# Reshaping a helical minibinder against a DUF4303 protein

The target was a DUF4303 domain-containing protein from Chitinophagaceae.

Target sequence: MESVAILSAAIETATRKAFAELADRCGGEQLYAFALYSDEDAITLCPSANTLEHLEAGGDKDDWAYYQFEPAEWKYEMEGAEKEFNQISAQLRHAAQKTVGTEKRSRQLRELAVSVLAKLKEEGFFNSLAKREVFLTWSVSDSDMDPEIIEPIIRLLNGPFYAQQYIDWMKTWD

Starting minibinder, 69 residues: RRRRRIRLLRRLLDYFRRRRRRHRQRRRRRFRKSGDDEDTNYYHRYFFREAKIIRRLIHRIKRLLRRLR

Predicted complex (target, then binder):
Amino acid sequence: MESVAILSAAIETATRKAFAELADRCGGEQLYAFALYSDEDAITLCPSANTLEHLEAGGDKDDWAYYQFEPAEWKYEMEGAEKEFNQISAQLRHAAQKTVGTEKRSRQLRELAVSVLAKLKEEGFFNSLAKREVFLTWSVSDSDMDPEIIEPIIRLLNGPFYAQQYIDWMKTWD
Amino acid sequence: RRRRRIRLLRRLLDYFRRRRRRHRQRRRRRFRKSGDDEDTNYYHRYFFREAKIIRRLIHRIKRLLRRLR
């Protein structure tokens, strides 16, 4: 993007469309989780979502929190508003070609994605479509998650039920 | 012995972390070729699939190391 406002609006539009499509597509399963995720170079932005039924059917009881909270393992990984997210990802790649270094772009993308998720949570958007509390997160698929970055995000996006479970899982990292 | 297992798992962890870095380097070289929606879909499927496998393996190794401590 040419401006932060244009990118933010594109992410919000794509996110609203994706979750609405998944709420319809899930056939009555309980959508308990949704995420926006990217890569270490900030050249992609993708949605992911999961249902309780998928978690219970395929979850490893010895590793439950990983399957519960890791977007890469979820039922609807890279599903929803595919054209919109593909377009955002292409724009991110073009921006990366014009910029030396990735740290500022990665931080900006994370902040925009988290702000969109927070805005939609505050509106009750996820809860109204899923008819329940929805765990919300941000993730980077190909790097270790920094607890100092993730913990404030988890506390911002979630109520105490999911936030505490995630943070307890995070304490087992390393 | 437990100490030998820990050393082996740390070596495997280092190996998959290096693999993840090489995967990122390959992705960086490839993204200069992307320009339309078709290339974007290839990017997502190809690179995220391998990244997911490596992430899962790294997670599993860390879990085993935690249990051995």

The site was largely acidic, and the binder met it with two arginine-rich helices. Helix 1 faced target loops carrying Asp39, Glu40, Asp41, Asp142 and Asp144. Helix 2 lay across a less polar patch around the target's Tyr37, Thr44, Cys46 and Met78, then continued past its Glu70, Glu73 and Asp63.

All structures and outcomes described here were computed by a prediction model, and no binding was measured. Each mutant was built on the best design so far, called the parent, and compared with it. Substitutions always refer to the binder.

## 1. Asp36Pro, Asp39Pro and Asn41Tyr

The mutant carrying Asp36Pro, Asp39Pro and Asn41Tyr ranked better than the starting design and became the parent. Early in helix 2, Asn41 had hydrogen-bonded to target Asn86. Tyrosine held that partner through its backbone and laid its ring against target Met78, Glu82 and Asn86.

Both prolines sat in the loop between the helices and had little to do with the target directly, although nearby binder Glu38 gained a backbone hydrogen bond to target Arg93. Broader packing, a stiffer loop or less negative charge could each have helped.

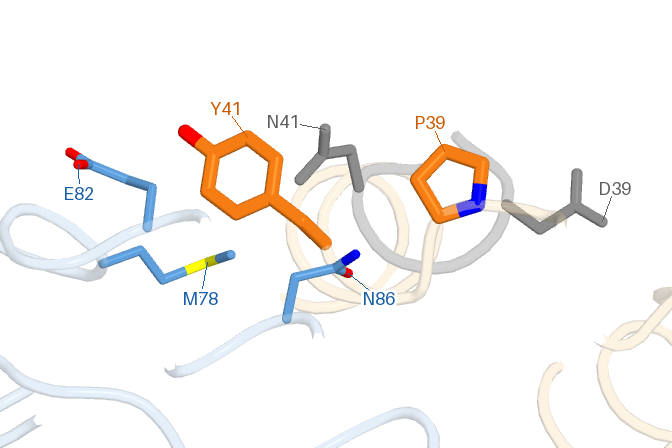
Asn41Tyr and Asp39Pro, with old side chains in gray, new ones in orange, and target Met78, Glu82 and Asn86 in blue. Only one of the repeated predictions is pictured each time, with dashes for its possible hydrogen bonds; the text counts only contacts that most of the models share.

## 2. Arg20Phe and Arg63Lys

With Arg20Phe and Arg63Lys, the binder was predicted to bind more weakly, so the parent stayed. In helix 1, phenylalanine still rested against target Asp142 and Ser143 but could not replace arginine's salt bridge to Asp144. In helix 2, lysine kept the salt bridge to target Asp63 but lost the hydrogen bond to the backbone of target Asp62. These polar losses may have outweighed the contacts gained elsewhere.

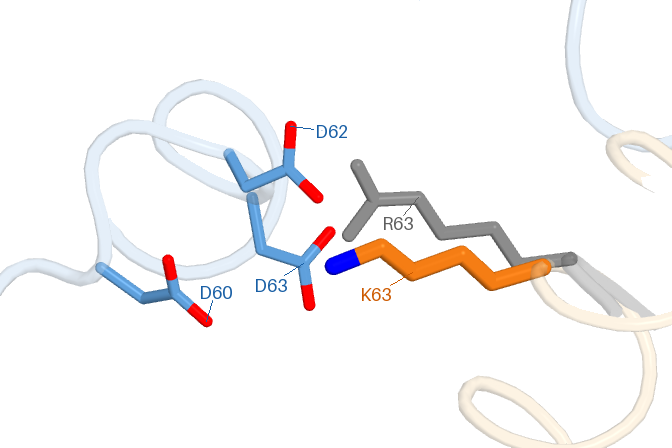
Arg63Lys beside target Asp60, Asp62 and Asp63.

## 3. Pro39His, Arg55Gln, His59Met and Arg66Glu

Combining Pro39His, Arg55Gln, His59Met and Arg66Glu gave a mutant that ranked far worse. Midway along helix 2, Arg55 had formed a salt bridge with target Glu70 and hydrogen bonds to the target backbone at Val140, Ser141 and Ser143. Neutral glutamine retained only the Ser143 bond.

Met59 reached target Trp169 but gave up histidine's hydrogen bond to target Asp63. Glu66 lost arginine's bond to the backbone of target Thr172, while loop position 39 still had no lasting contact. Removing positive charge from a helix facing acidic residues was a likely cause.

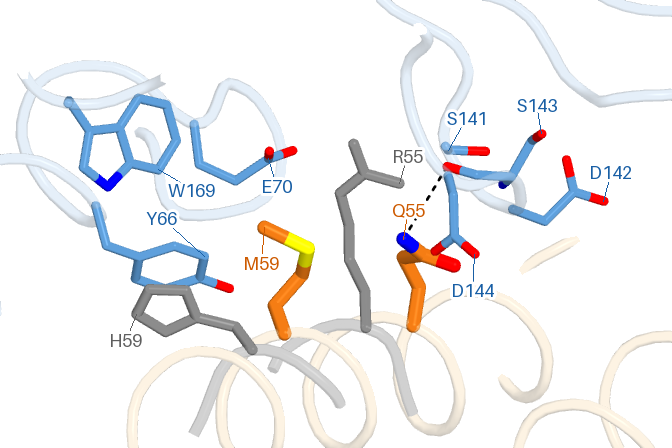
Arg55Gln and His59Met with target Tyr66, Glu70, Ser143 and Trp169.

## 4. Arg24Asn, Gly35Asp, Pro36Trp and Arg63Tyr

Arg24Asn, Gly35Asp, Pro36Trp and Arg63Tyr together ranked worse and were dropped. Asn24 in helix 1 stayed engaged, hydrogen-bonding to target Glu40 and the backbone of target Asp142. In the loop, Asp35 lost glycine's backbone bond to target Arg93, which Trp36 only grazed, as proline had.

Tyr63 still lay against target Asp62 and Asp63, but without arginine's hydrogen bond or salt bridge. A neutral ring probably suited that acidic loop less well, though its effect was not isolated.

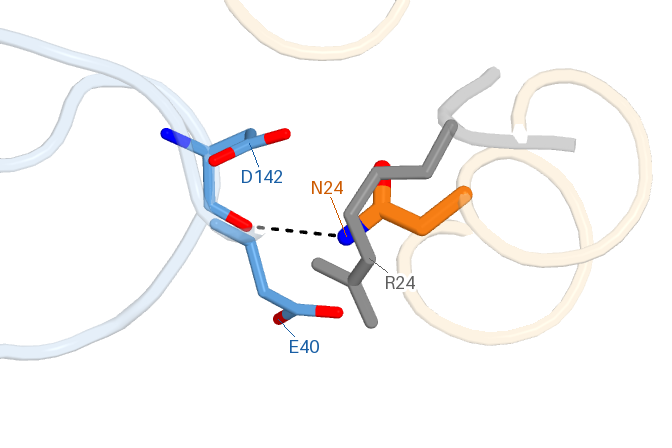
Arg24Asn next to target Glu40 and Asp142.

## 5. Phe31His, Arg55Tyr and Arg63Met

The mutant with Phe31His, Arg55Tyr and Arg63Met ranked far worse. It could not be placed reliably on the target, leaving only the parent's contacts as clues. Phe31, late in helix 1, had nestled against target Ile43 and Arg93, while the arginines had paired with target Glu70 and Asp63. Neutralizing both while making the ring at position 31 more polar plausibly undermined both helices.

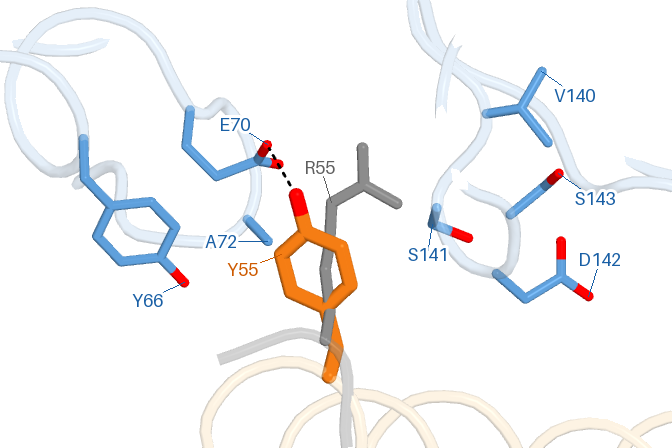
Arg55Tyr shown with target Glu70, Val140, Ser141 and Ser143.

## 6. Arg56Gln, His59Phe and Arg63Lys

Predicted binding was far weaker with Arg56Gln, His59Phe and Arg63Lys, and no dependable binding mode emerged. All three lay on helix 2. In the parent, Arg56 had formed a salt bridge with target Glu73, and His59 had hydrogen-bonded to target Asp63. Glutamine lacks the charge for the former and phenylalanine the polar group for the latter, which may explain the drop. Lys63 had also appeared in mutant 2, but never alone.

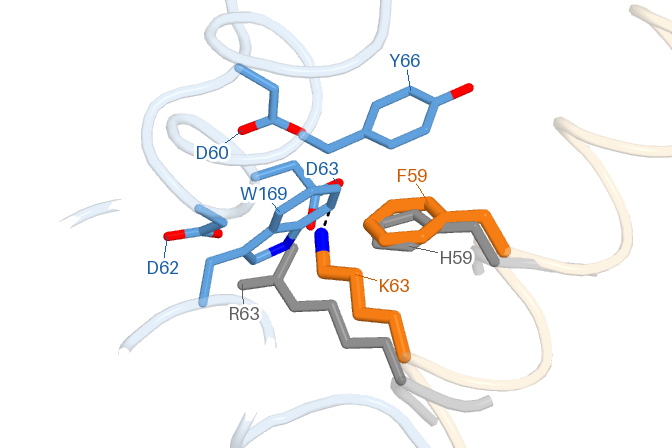
Arg63Lys and His59Phe with target Asp62, Asp63, Tyr66 and Trp169.

## 7. Phe48Met and Arg56Ala

Pairing Phe48Met with Arg56Ala made the design rank worse. From helix 2, Phe48 had pressed against target Tyr37, Ala72, Glu77 and Ser141, of which methionine kept Tyr37 and Ser141. Alanine lost the salt bridge to target Glu73 and scarcely reached the surface. The thinner packing, the missing charge or both could have been responsible.

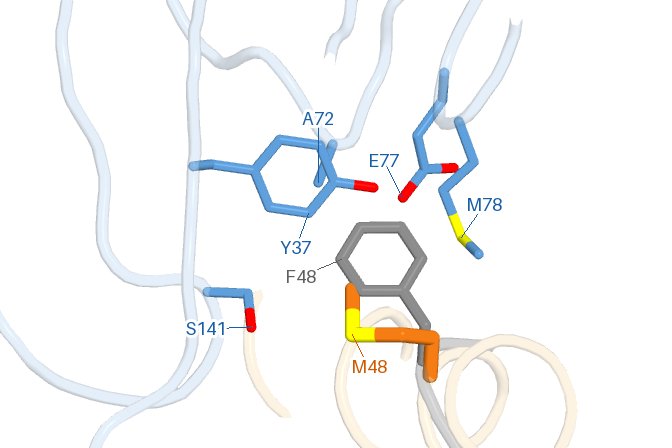
Phe48Met among target Tyr37, Ala72, Glu77, Met78 and Ser141.

## 8. Arg27His, Ala51Thr, Arg55Phe and Arg56Lys

A mutant bearing Arg27His, Ala51Thr, Arg55Phe and Arg56Lys ranked far worse, and its position on the target was uncertain. Arg27 had tied helix 1 to target Asp39, Asp41 and Asp142 through salt bridges, an unlikely job for a shorter, mostly neutral histidine. Phe55 likewise had no charge to offer target Glu70.

The other substitutions looked milder, since Ala51 had only brushed the target and Lys56 remained positive, but neither could be ruled out.

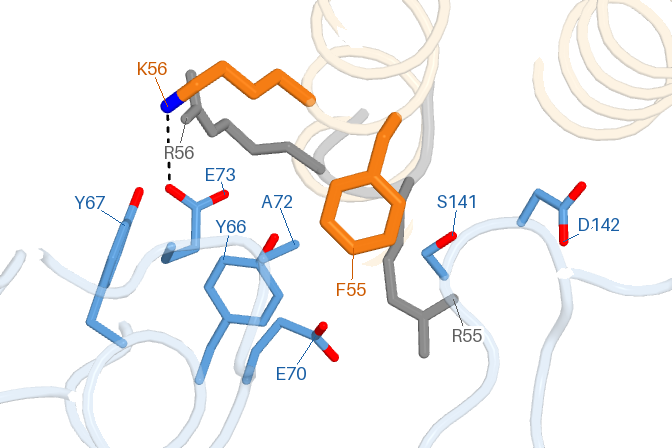
Arg55Phe and Arg56Lys with target Tyr66, Glu70, Glu73 and Ser141.

## 9. Phe48Tyr and Lys52Arg

With Phe48Tyr and Lys52Arg, the binder was predicted to bind more tightly, and it replaced mutant 1 as the parent. Phenylalanine had offered only packing. Tyrosine sat against target Tyr37, Thr44, Cys46, Met78 and Ser141, and added hydrogen bonds to Thr44 and the target backbone at Tyr37 and Ser38.

A turn along the helix, Arg52 preserved lysine's salt bridge to target Glu77 but lost its hydrogen bond to the backbone of target Ala72. The contacts suggested that the pocket suited a ring with a polar tip, although the substitutions were not tested separately.

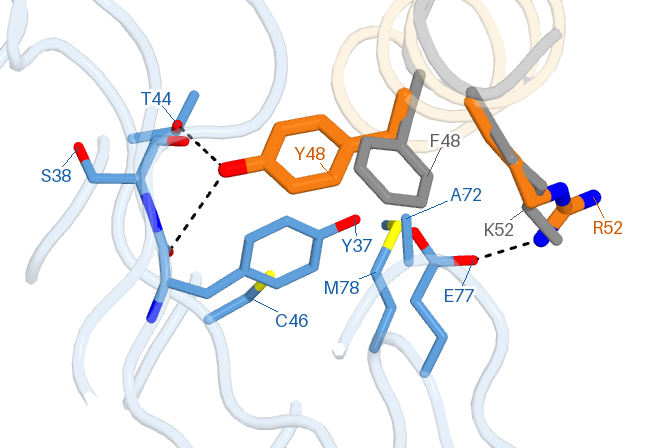
Phe48Tyr and Lys52Arg with target Tyr37, Ser38, Thr44, Ala72 and Glu77.

## 10. Arg20Thr, Thr40Pro, Arg55Gln and His59Ile

Arg20Thr, Thr40Pro, Arg55Gln and His59Ile together ranked far worse than the new parent and yielded no trustworthy complex. They removed the charges that had paired with target Asp144 and Glu70, along with the histidine bonded to target Asp63. Those losses seemed the likeliest explanation. Thr40 had only skimmed the target, though proline might have altered the loop leading into helix 2.

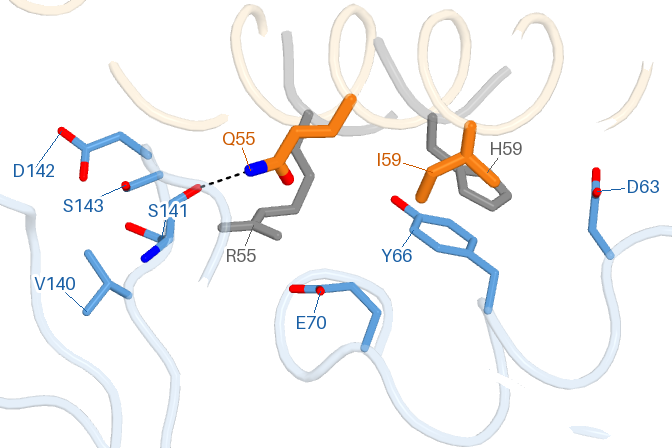
Arg55Gln and His59Ile with target Asp63, Tyr66, Glu70 and Ser141.

## 11. His44Thr, Arg55Trp and Arg56Val

Introducing His44Thr, Arg55Trp and Arg56Val made predicted binding far weaker. The modelled placement was too uncertain to interpret. In the parent's helix 2, His44 had leaned on target Thr44 and Met78, and the adjacent arginines had paired with target Glu70 and Glu73. Losing both charges probably mattered, and threonine and valine, which branch close to the backbone, are also relatively poor helix formers.

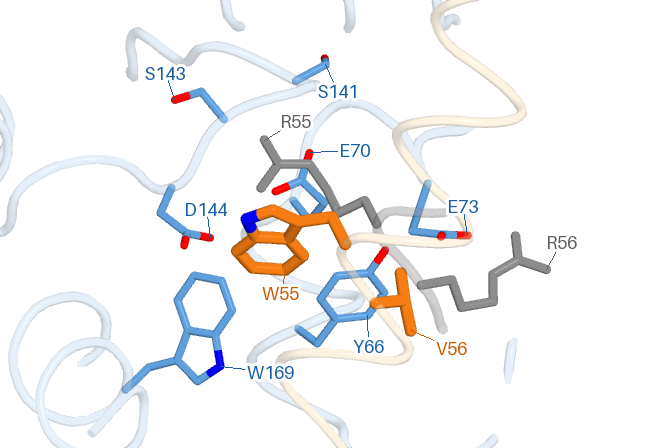
Arg55Trp and Arg56Val with target Tyr66, Glu70, Glu73 and Ser141.

## 12. Arg24Ser and Arg55Glu

The Arg24Ser and Arg55Glu mutant ranked far worse, with no well-defined bound arrangement. Arg24 had stretched along target Glu40 and Asp142, a reach that serine lacks. Glutamate reversed the charge at position 55, so attraction to target Glu70 would be expected to become repulsion.

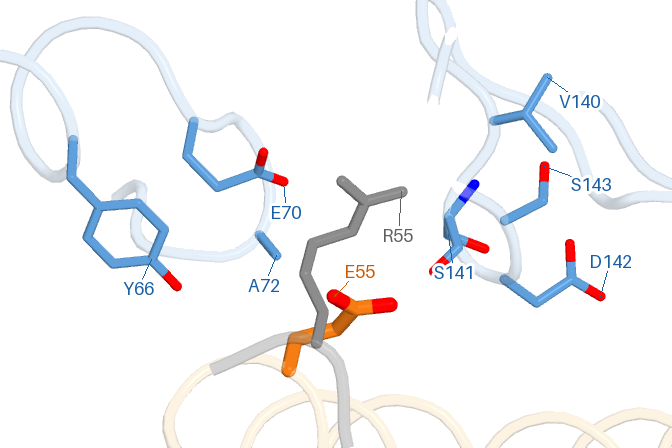
Arg55Glu shown with target Glu70, Val140, Ser141 and Asp142.

## 13. Phe31Leu, Thr40Arg and Tyr48Val

With Phe31Leu, Thr40Arg and Tyr48Val, the design was predicted to bind far more weakly. Valine still touched target Tyr37, Thr44 and Met78, but lost tyrosine's hydrogen bonds and its packing against target Cys46 and Ser141. Leu31 no longer reached target Ile43.

Arg40 brought a positive charge close to target Arg93, and binder Gly35 lost its backbone bond to that residue. An underfilled pocket and local repulsion may both have contributed, since even an acidic site can have a basic corner.

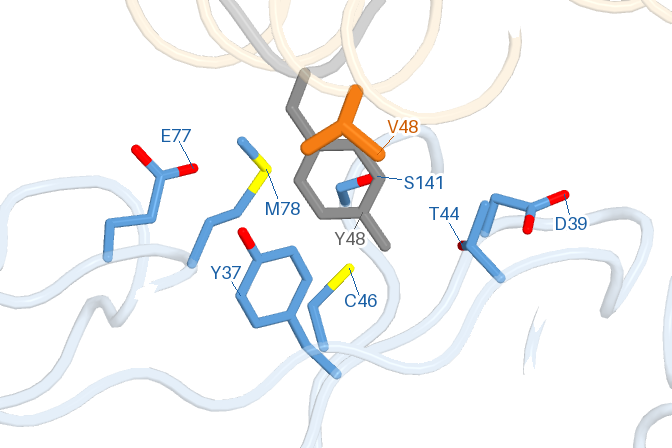
Tyr48Val among target Tyr37, Thr44, Cys46, Met78 and Ser141.

## 14. Arg20Lys, Arg32Asp, Arg60Gln and Arg69Gln

The combination of Arg20Lys, Arg32Asp, Arg60Gln and Arg69Gln ranked far worse and could not be positioned with confidence. Arg20 had paired with target Asp144, and Arg60 in helix 2 had hydrogen-bonded to target Tyr67. Arg32 in helix 1 and the terminal Arg69 had been marginal to the interface. These contacts did not fully explain so large a drop, and reduced overall positive charge may have played a part.

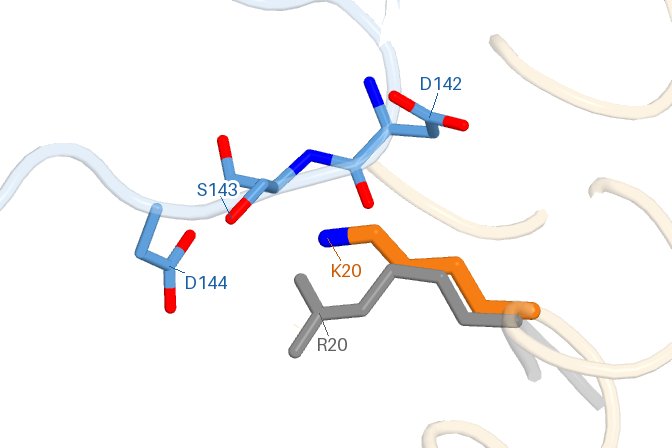
Arg20Lys shown with target Asp142, Ser143 and Asp144.

## 15. Arg17Tyr, Arg24Lys, Arg55Lys and His59Tyr

Arg17Tyr, Arg24Lys, Arg55Lys and His59Tyr together ranked better and were all kept. Lys55 gave up arginine's hydrogen bonds to the target backbone at Ser141 and Ser143, but retained the one at Val140 and the salt bridge to target Glu70. Every neutral or acidic replacement here had been part of a far worse mutant, suggesting that charge mattered more than arginine's full network.

Tyr59 traded the hydrogen bond to target Asp63 for one to target Trp169, while packing against both and target Tyr66. In helix 1, Lys24 added a salt bridge to target Glu40, and Tyr17 remained at the fringe near target Asp144. No single substitution could be given the credit.

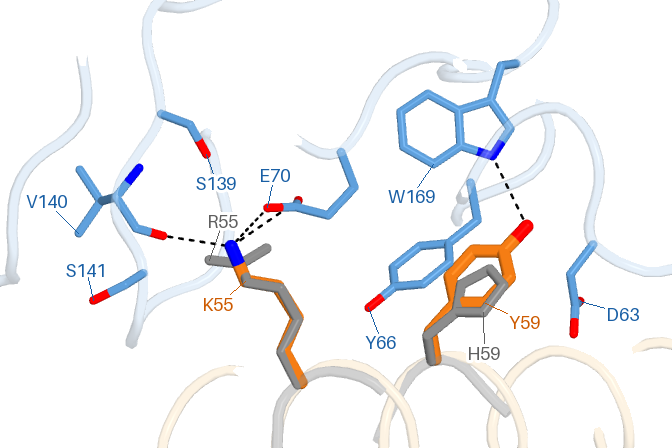
Arg55Lys and His59Tyr with target Asp63, Tyr66, Glu70, Val140 and Trp169.

## The resulting design

Mutant 15 was the best overall, ranking far better than the start with a confidently predicted interface. It carried Asp36Pro, Asp39Pro and Asn41Tyr from mutant 1, Phe48Tyr and Lys52Arg from mutant 9, and its own four substitutions.

Final sequence: RRRRRIRLLRRLLDYFYRRRRRHKQRRRRRFRKSGPDEPTYYYHRYFYREARIIKRLIYRIKRLLRRLR

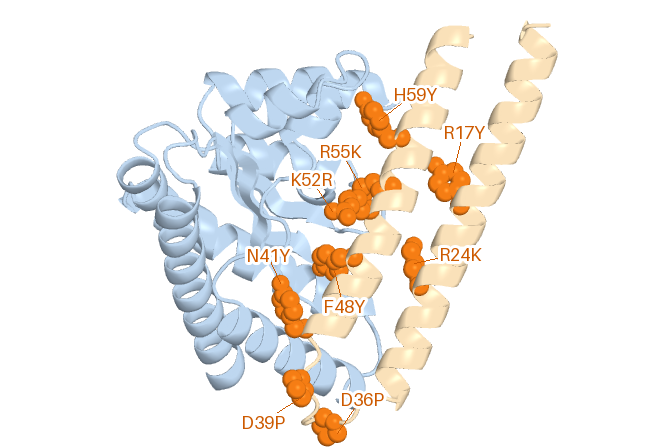
The final complex, with the target in pale blue, the binder in pale orange and side chains that differ from the start as orange spheres.

## What this target wants from a binder

Substitutions always came in groups, so preferences at individual positions remain inferences. The predictions favored long, positive side chains facing the target's acids. On helix 1, these were Arg20, Lys24, Arg27 and Arg28, set against the target loops around Asp41 and Asp142. On helix 2, Arg52, Lys55, Arg56 and Arg63 paired with target Glu77, Glu70, Glu73 and Asp63, respectively.

Between the charges, the predictions favored aromatic rings: binder Phe31 against target Ile43, and binder Tyr41 against target Glu82 and Asn86. Tyrosine offered both packing and hydrogen bonding at binder position 48, in the target's Tyr37 and Thr44 pocket, and at position 59, beside target Trp169.

The predictions argued against a neutral or acidic residue at binder position 55, losing the ring at 48, putting positive charge beside target Arg93, or stripping away several positive charges at once. Nor did they favor treating lysine and arginine as interchangeable: lysine featured in the best design at 24 and 55, but every mutant that replaced arginine at 20, 56 or 63 ranked worse, even when the replacement was lysine.